# Reshaping a nanobody's interface with a DUF3822 protein

The starting design is a nanobody modelled against a DUF3822 family protein from Sphingobacterium. Its CDR3 loop runs alongside a target strand, while its other loops and framework meet nearby helices.

Target sequence: MLQDMNYISEDFRIQHLSYYKLVIQAGHQEDVLMILDENNSVQAYIRCDSASPTIDATRLLALPFRHVSIMIPQHSFTFVPAEAYQEEDEDIYGEYLVNKNDQDIYTLDMLRFGSHAIYQLDSLLYQRWFALFPDATYLPVFQVLFDLIPEQLPTQGAQLFLYEQSSYVHVILLKDGQFLFYNNFYVTNAEDLGYYVRRIMSDFSIDSLENITLANLDKDHPLLAFVQQFSKHLDNIDLPIGANDSSKVHPSSPLFGVLFQREVCA

Starting nanobody: EVQLVESGGGLVQPGGSLTLSCAASGFTFSSYLMAWYRQAPGKKRELVAFISSDGSTYYMDSVKGRFTISRDNAKNSVYLQMNSLRAEDTAVYYCAAAPRYSVDFSWGQGTLVTVSS

The two are predicted to dock like this:
Amino acid sequence: MLQDMNYISEDFRIQHLSYYKLVIQAGHQEDVLMILDENNSVQAYIRCDSASPTIDATRLLALPFRHVSIMIPQHSFTFVPAEAYQEEDEDIYGEYLVNKNDQDIYTLDMLRFGSHAIYQLDSLLYQRWFALFPDATYLPVFQVLFDLIPEQLPTQGAQLFLYEQSSYVHVILLKDGQFLFYNNFYVTNAEDLGYYVRRIMSDFSIDSLENITLANLDKDHPLLAFVQQFSKHLDNIDLPIGANDSSKVHPSSPLFGVLFQREVCA
Amino acid sequence: EVQLVESGGGLVQPGGSLTLSCAASGFTFSSYLMAWYRQAPGKKRELVAFISSDGSTYYMDSVKGRFTISRDNAKNSVYLQMNSLRAEDTAVYYCAAAPRYSVDFSWGQGTLVTVSS
């Protein structure tokens, strides 16, 4: 059973709600709520069971926040390289999706990564949160993660980005500055993560990684026991966001990625 | 590693026919969407047709009724039957495999189709 990890700052003030940002990572088993103040400091952080929200979570969700961003897991997704993408054909790229259902299909320009993403959101989670926050900004989880990747990338070698939240590990592979692969996996042990990463490396003929960049994982985390052997370097992503020990938020939490969205920062 | 080799291009008169073939290796062919693209001189590469892993097909408007895409999973091959060819069909034709979770489409080397009287 997930235990609630509740942090509400002594500095939290209801009269400042118009400046606060509510960030939610939705899930079928766990929701993660984070409140940031105008300086992007953590004023609240709550991890709770999606079926049984805590009293603190329920009270916070009832407040009239003006700035709400909700990360929804994607149901299905694919990427079309820019050289293969035509705007007049946009409506047919949904056929590139594996396991698509009858829900809406979205397109996201990912020109920094030489591609367009085609995706569907998890419809049950979207409908649940839309009922509470119809005016929120809804984002696929992968978009937020790509926005965390630094603008300047090494032009040589393979770079792996690992992002962990709620037992899902998201893997982004770049080689020679080019985006090659993204997927996410449910991972509870080091052997499974090692298997997935080794398979990805083999698929792209990569013998060793130049670097693994971590988000929401400490370098000594047990999940990394096998994959660290595949890489010359292991680093944490460096975010300019102030988290403190009292909040229990990892300083490289993927929820901070909403701060780099075009509609927020442009 | 994914390898795609096109064949069957050539010179043909307007109204004629050609069959393009693409032999694939280095991946589980039956699980991939396969596509034909074409590129005329000085123009952007454009999608001509695709066939998904379940057999669903798509054709660009200008080739509907004239071109037929098909696949043979036992031979790891995809085909483009081109009938009633027109001068505007002149291009280098590329076979492509669209992987499930990656942006790096696998491309063949291309085969030239010239429609000229």

Residues are numbered sequentially along each chain, without an antibody scheme. In CDR3, Tyr101 makes a backbone hydrogen bond with the target's Tyr182, and Val103 and Phe105 rest on largely nonpolar surfaces. The binder's Leu33, Tyr37 and Phe50 gather around the target's Tyr96.

All structures and outcomes here are computed, and none has been confirmed by experiment. Each round makes substitutions in the working design, the best nanobody so far, and is judged against it.

## 1. Positions 28 and 103

The round changes threonine 28 to methionine and valine 103 to phenylalanine. Thr28, in CDR1, has no lasting target contact, while Val103 lies against the target's Phe79, Ser115 and Phe179.

The variant is a far poorer predicted binder and is dropped. It has no reliable placement on the target, so contacts cannot show which substitution is responsible.

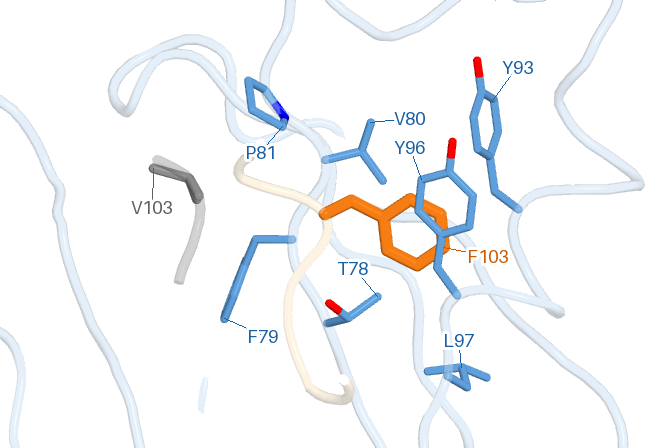
Valine 103 (gray) to phenylalanine (orange), overlaid on the earlier pose, with target residues including Phe79, Pro81 and Tyr96 in blue. Dashes in these pictures mark polar contacts in a single prediction; only those that persist from model to model count as bonds in the text.

## 2. Positions 50 and 103

Next come phenylalanine 50 to tyrosine and valine 103 to isoleucine. Phe50, in CDR2, leans on the target's Glu95 and Tyr96, apart from Val103's site around Phe79.

This pair gives a much poorer predicted binder, with an uncertain pose. Only a hydroxyl and one carbon are added, which suggests that at least one site is sensitive to small chemical changes.

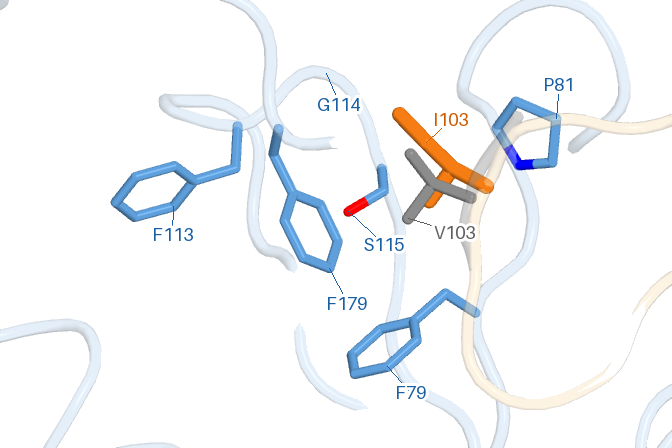
Valine 103 to isoleucine, with the target's Phe79, Ser115 and Phe179.

## 3. Positions 58 and 102

The substitutions are tyrosine 58 to phenylalanine in CDR2 and serine 102 to tryptophan in CDR3. Tyr58 touches the target's Ile92, and Ser102 hydrogen-bonds to the backbone of its Leu180.

The result is a far poorer predicted binder that cannot be placed with confidence. Tryptophan removes the serine hydroxyl and may crowd the target strand, though its effect is not isolated.

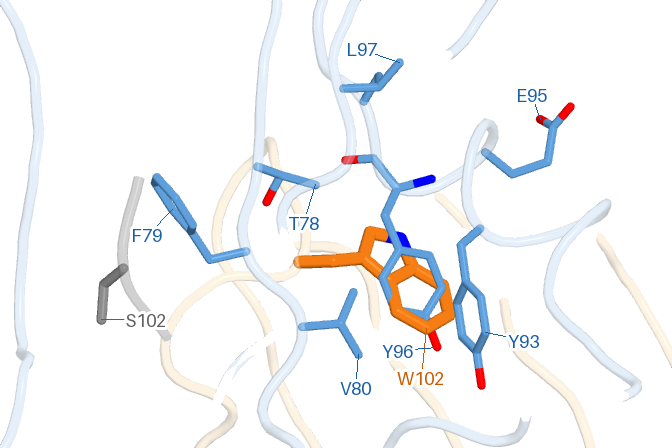
Serine 102 to tryptophan, overlaid on the earlier pose, with the target's Phe79, Tyr93 and Tyr96.

## 4. Positions 58 and 103

This round takes tyrosine 58 to aspartate and valine 103 to serine, altering the side chains that meet the target's Ile92 and its Phe79 patch, respectively.

A much poorer predicted binder emerges, without a dependable pose. Both replacements are small and polar, so they plausibly cover these greasy surfaces badly.

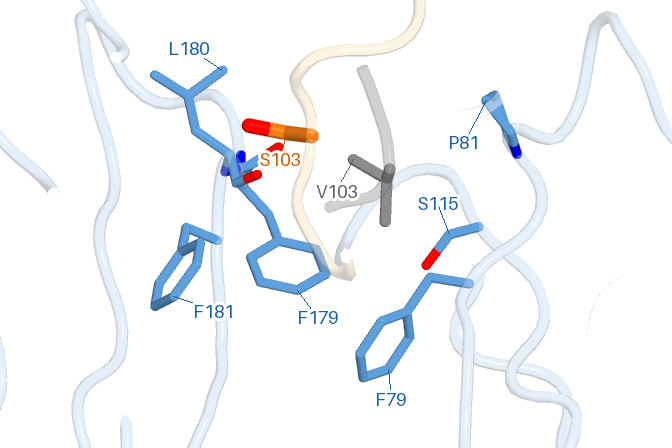
Valine 103 to serine, overlaid on the earlier pose, with the target's Phe79, Ser115 and Phe179.

## 5. Positions 50 and 103

Phenylalanine 50 to glutamate is paired with valine 103 to asparagine. The old ring contacts the target's Glu95 and Tyr96, and the valine its Phe79, Ser115 and Phe179.

The variant is a far poorer predicted binder, so the starting nanobody remains the working design. No trustworthy pose is found. Glutamate might repel Glu95, and an amide may be costly to bury among aromatic rings.

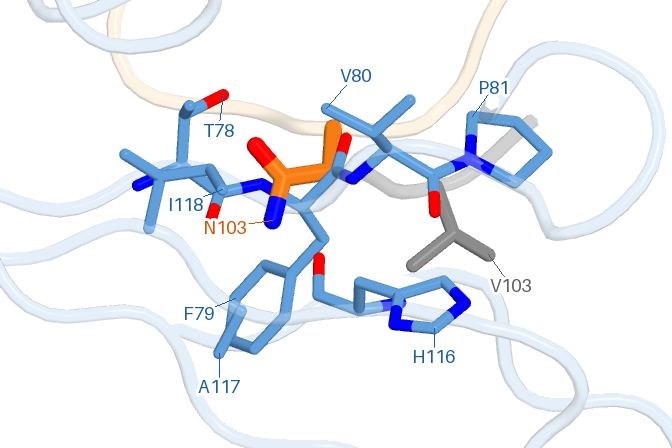
Valine 103 to asparagine, overlaid on the earlier pose, with the target's Phe79, Pro81 and His116.

## 6. Positions 52 and 103

Here the changes are serine 52 to asparagine and valine 103 to phenylalanine. Ser52, in CDR2, makes no consistent contact, and Val103 sits against the target's Phe79, Ser115 and Phe179.

This is a far better predicted binder, and both substitutions enter the working design.

Asn52 only grazes the target's Glu95. Phe103 keeps valine's partners and adds Met110, Phe113, Phe146, Leu180, Phe181 and Tyr182, plus a backbone hydrogen bond with Leu180. The binder's Tyr37 loses its hydrogen bond to the target's Ala84, and the binder's Asp104 leaves Leu180.

Fuller occupation of a hydrophobic pocket is a likely explanation. Yet the same phenylalanine fares badly alongside Met28 in round 1, so its companion matters in a way the contacts do not explain.

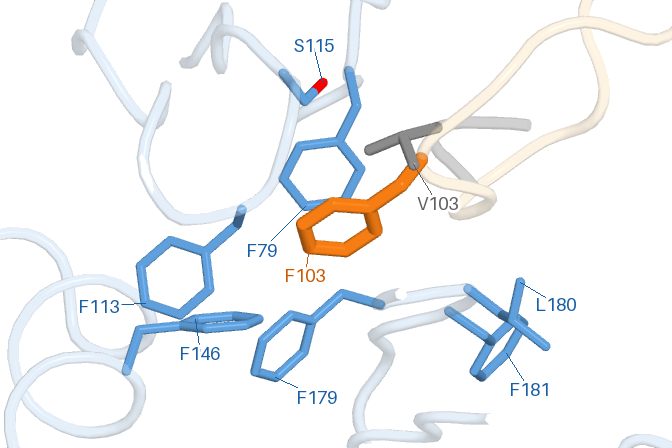
Valine 103 to phenylalanine, with the target's Phe79, Phe113, Phe146, Phe179 and Phe181.

## 7. Positions 100 and 104

Within CDR3, the round changes arginine 100 to isoleucine and aspartate 104 to tyrosine. Arg100 rests on the target's Val98, and Asp104 now on its Pro81.

Together they make a much poorer predicted binder, whose position is unresolved. Swapping charged residues for more hydrophobic ones beside nonpolar partners is evidently not enough, perhaps because the loop changes shape.

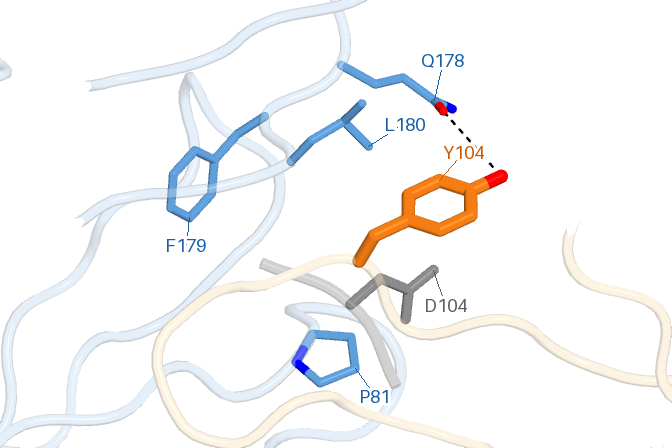
Aspartate 104 to tyrosine, with the target's Pro81, Gln178, Phe179 and Leu180.

## 8. Positions 100 and 105

Arginine 100 to phenylalanine comes with phenylalanine 105 to tryptophan. Arg100 meets the target's Val98, while Phe105 lies against its Val80, Pro81, Ala84 and Tyr96.

The variant is a comparable predicted binder, and neither substitution is kept.

Both new rings retain those partners, and Trp105 hydrogen-bonds to the backbone of the target's Phe79. Elsewhere, the binder's Tyr37 regains its bond to Ala84, and its Tyr58 and Met60 reach the target's Glu95 and Ile92, respectively. Both sites seem to tolerate aromatic bulk, but extra contacts need not improve a design.

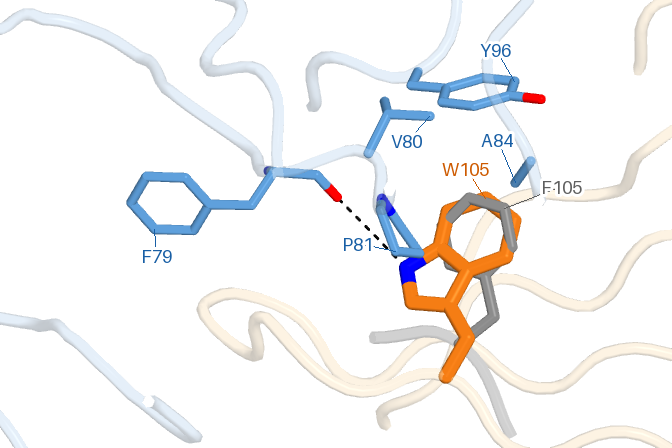
Phenylalanine 105 to tryptophan, with the target's Phe79, Val80, Pro81, Ala84 and Tyr96.

## 9. Positions 100 and 103

The round tries arginine 100 to aspartate and phenylalanine 103 to aspartate. Arg100 touches the target's Val98, and Phe103 occupies the aromatic pocket.

The outcome is a far poorer predicted binder with no credible pose. A carboxylate would probably pay heavily for leaving water to enter that pocket, and the charge reversal at 100 may contribute.

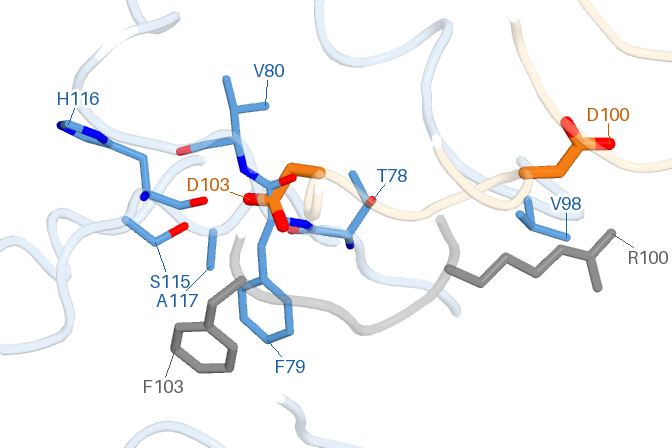
Phenylalanine 103 and arginine 100 to aspartate, overlaid on the earlier pose, with the target's Phe79, Val98 and Ser115.

## 10. Positions 33 and 101

Leucine 33 to isoleucine, in CDR1, accompanies tyrosine 101 to asparagine. Leu33 contacts the target's Tyr96. Tyr101 lies against the target's Phe77, Phe181 and Asn183 and pairs backbones with Tyr182.

This variant is a much poorer predicted binder. Ile33 only brushes Tyr96, and Asn101 loses Phe77 while keeping the other partners and the backbone bond. Reduced packing at either site could explain the decline, suggesting that backbone pairing alone is insufficient.

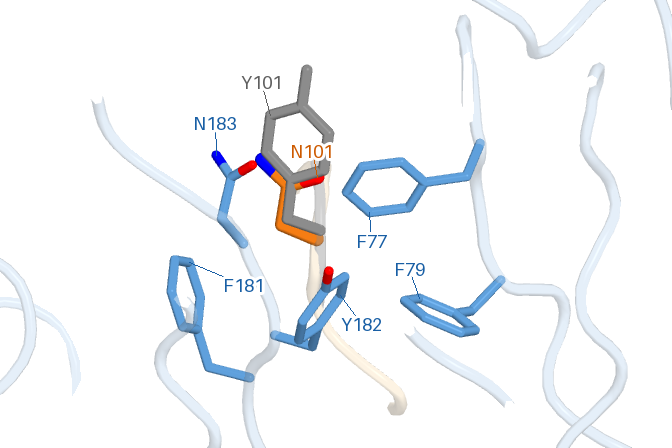
Tyrosine 101 to asparagine, with the target's Phe77, Phe181, Tyr182 and Asn183.

## 11. Positions 50 and 101

The next pair is phenylalanine 50 to isoleucine and tyrosine 101 to glutamate. Phe50 covers the target's Glu95 and Tyr96, and Tyr101 its Phe77, Phe181 and Asn183.

A far poorer predicted binder results, and its placement is doubtful. Each substitution removes a ring from beside an aromatic target residue, which may be the cost.

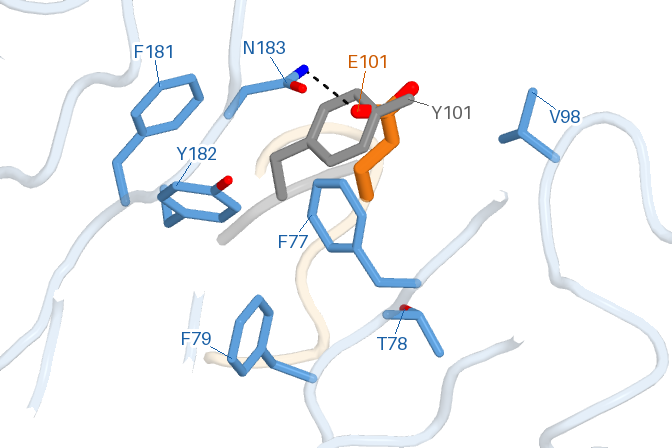
Tyrosine 101 to glutamate, with the target's Phe77, Phe181 and Asn183.

## 12. Positions 100 and 103

This round combines arginine 100 to aspartate, beside the target's Val98, with phenylalanine 103 to tyrosine, inside the pocket.

The combination is a much poorer predicted binder, lacking a reliable pose. The pocket may have no partner for a buried hydroxyl, but Asp100, shared with round 9, could equally be responsible.

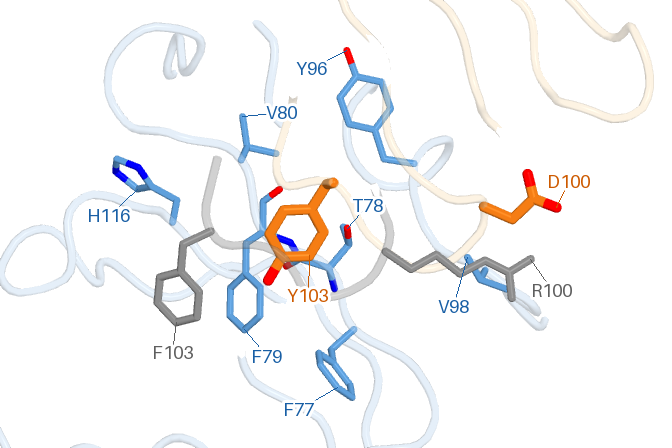
Phenylalanine 103 to tyrosine and arginine 100 to aspartate, overlaid on the earlier pose, with the target's Phe79, Tyr96 and Val98.

## 13. Positions 102 and 105

Serine 102 to glycine joins phenylalanine 105 to lysine. In the working design, Ser102 lightly touches the target's Phe79, Leu180, Phe181 and Phe204, while Phe105 covers its Val80, Pro81, Ala84 and Tyr96.

They yield a far poorer predicted binder with no clear placement. Lysine brings charge to a mostly nonpolar patch, and glycine may loosen the loop.

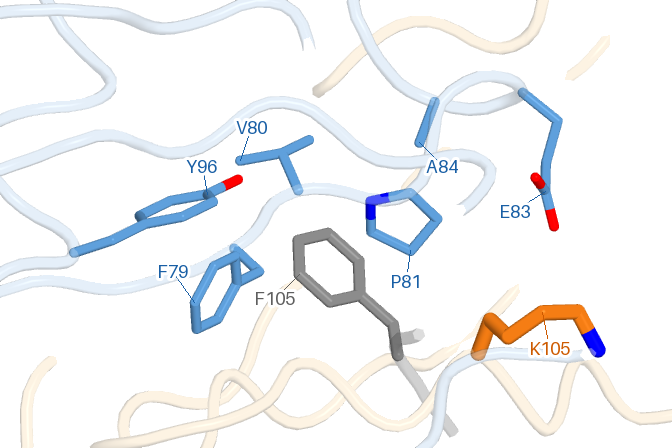
Phenylalanine 105 to lysine, with the target's Val80, Pro81, Ala84 and Tyr96.

## 14. Positions 101 and 105

The substitutions are tyrosine 101 to phenylalanine and phenylalanine 105 to leucine. Tyr101 sits by the target's Phe77 and Phe181, and Phe105 by its Pro81 and Tyr96.

Although both changes are conservative, the variant is a much poorer predicted binder. Its pose is too uncertain to read, but the hydroxyl at 101, the ring at 105, or both may matter.

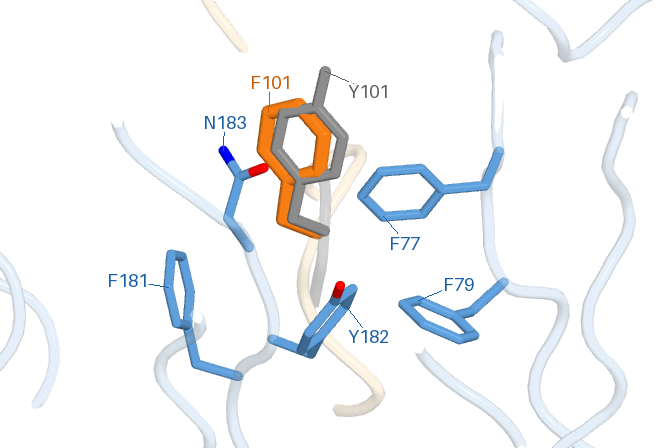
Tyrosine 101 to phenylalanine, with the target's Phe77, Phe181 and Asn183.

## 15. Positions 100 and 102

Arginine 100 to aspartate is now paired with serine 102 to glycine. Arg100 leans on the target's Val98, and Ser102 skims the surface around its Leu180.

Again the result is a far poorer predicted binder without a convincing pose. Every variant carrying either substitution has fared badly, possibly through altered loop charge or flexibility, but neither is tested alone.

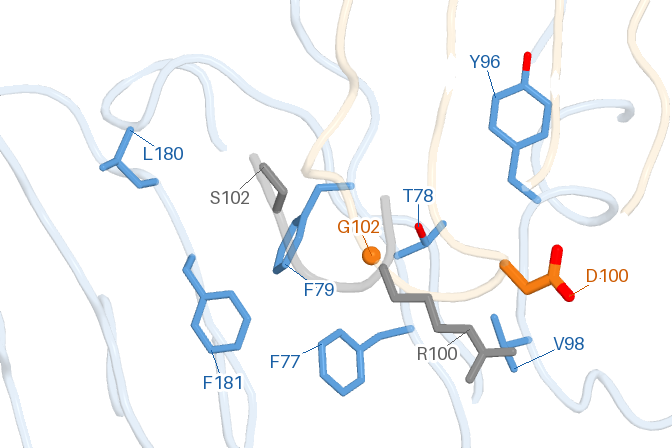
Serine 102 to glycine and arginine 100 to aspartate, overlaid on the earlier pose, with the target's Val98, Leu180 and Phe181.

## 16. Positions 101 and 102

The round changes tyrosine 101 to isoleucine and serine 102 to phenylalanine. Both lie along the target strand from Leu180 to Asn183, the tyrosine closely and the serine lightly.

This makes a much poorer predicted binder, and no pose can be trusted. The strand may suit a ring followed by a small residue, a pattern these substitutions disrupt.

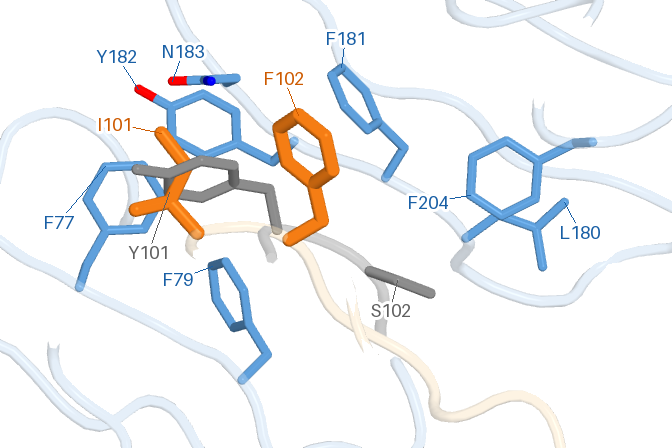
Tyrosine 101 to isoleucine and serine 102 to phenylalanine, with the target's Phe77, Leu180, Phe181 and Phe204.

## 17. Positions 33 and 58

Leucine 33 to phenylalanine comes with tyrosine 58 to phenylalanine. Leu33 touches the target's Tyr96 and Tyr58 its Ile92, both on a helical surface.

The variant is a better predicted binder and becomes the working design.

Phe33 stays on Tyr96, and Phe58 meets Glu95 as well as Ile92. The framework's Lys44, Leu47 and Met60 gain contacts with the target's Gln86, Tyr96 and Ile92, respectively, while the binder's Phe105 loses Val80 and Tyr96. The nanobody may settle more snugly against the helix, though neither substitution can take sole credit. Phe58 also appears in round 3, which points suspicion there toward Trp102.

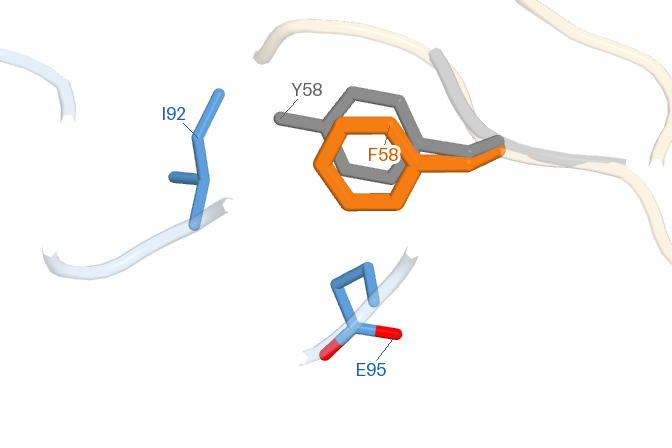
Tyrosine 58 to phenylalanine, with the old binder overlaid on the new pose beside the target's Ile92 and Glu95.

## The resulting design

The best design overall carries serine 52 to asparagine and valine 103 to phenylalanine from round 6, plus leucine 33 to phenylalanine and tyrosine 58 to phenylalanine from round 17. It is a far better predicted binder than the start, with a confidently modelled interface in which Asn52 now hydrogen-bonds to the backbone of the target's Tyr96.

Final sequence: EVQLVESGGGLVQPGGSLTLSCAASGFTFSSYFMAWYRQAPGKKRELVAFINSDGSTFYMDSVKGRFTISRDNAKNSVYLQMNSLRAEDTAVYYCAAAPRYSFDFSWGQGTLVTVSS

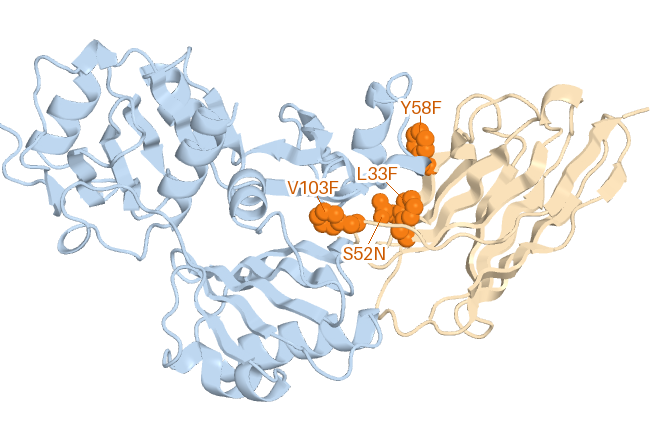
The final complex, with the target pale blue, the binder pale orange and side chains that differ from the start as orange spheres.

## What this target wants

The predictions favor a CDR3 that pairs its backbone with the target's Leu180 and Tyr182 and puts phenylalanine at 103, in the pocket lined by Phe79, Phe113, Phe146 and Phe179. Around it, they favor tyrosine at binder position 101, a small serine at 102 and an aromatic ring at 105. Phenylalanine at 100 with tryptophan at 105 is tolerated without clear gain.

Against the target's Ile92, Glu95 and Tyr96, the favored binder presents phenylalanines at 33, 50 and 58, with asparagine at 52.

The predictions disfavor variants with polar or charged residues at 103, aspartate at 100, glycine or a bulky ring at 102, or no ring at 50, 101 or 105. Because substitutions always come in pairs here, these preferences describe combinations, and even phenylalanine at 103 depends on what accompanies it.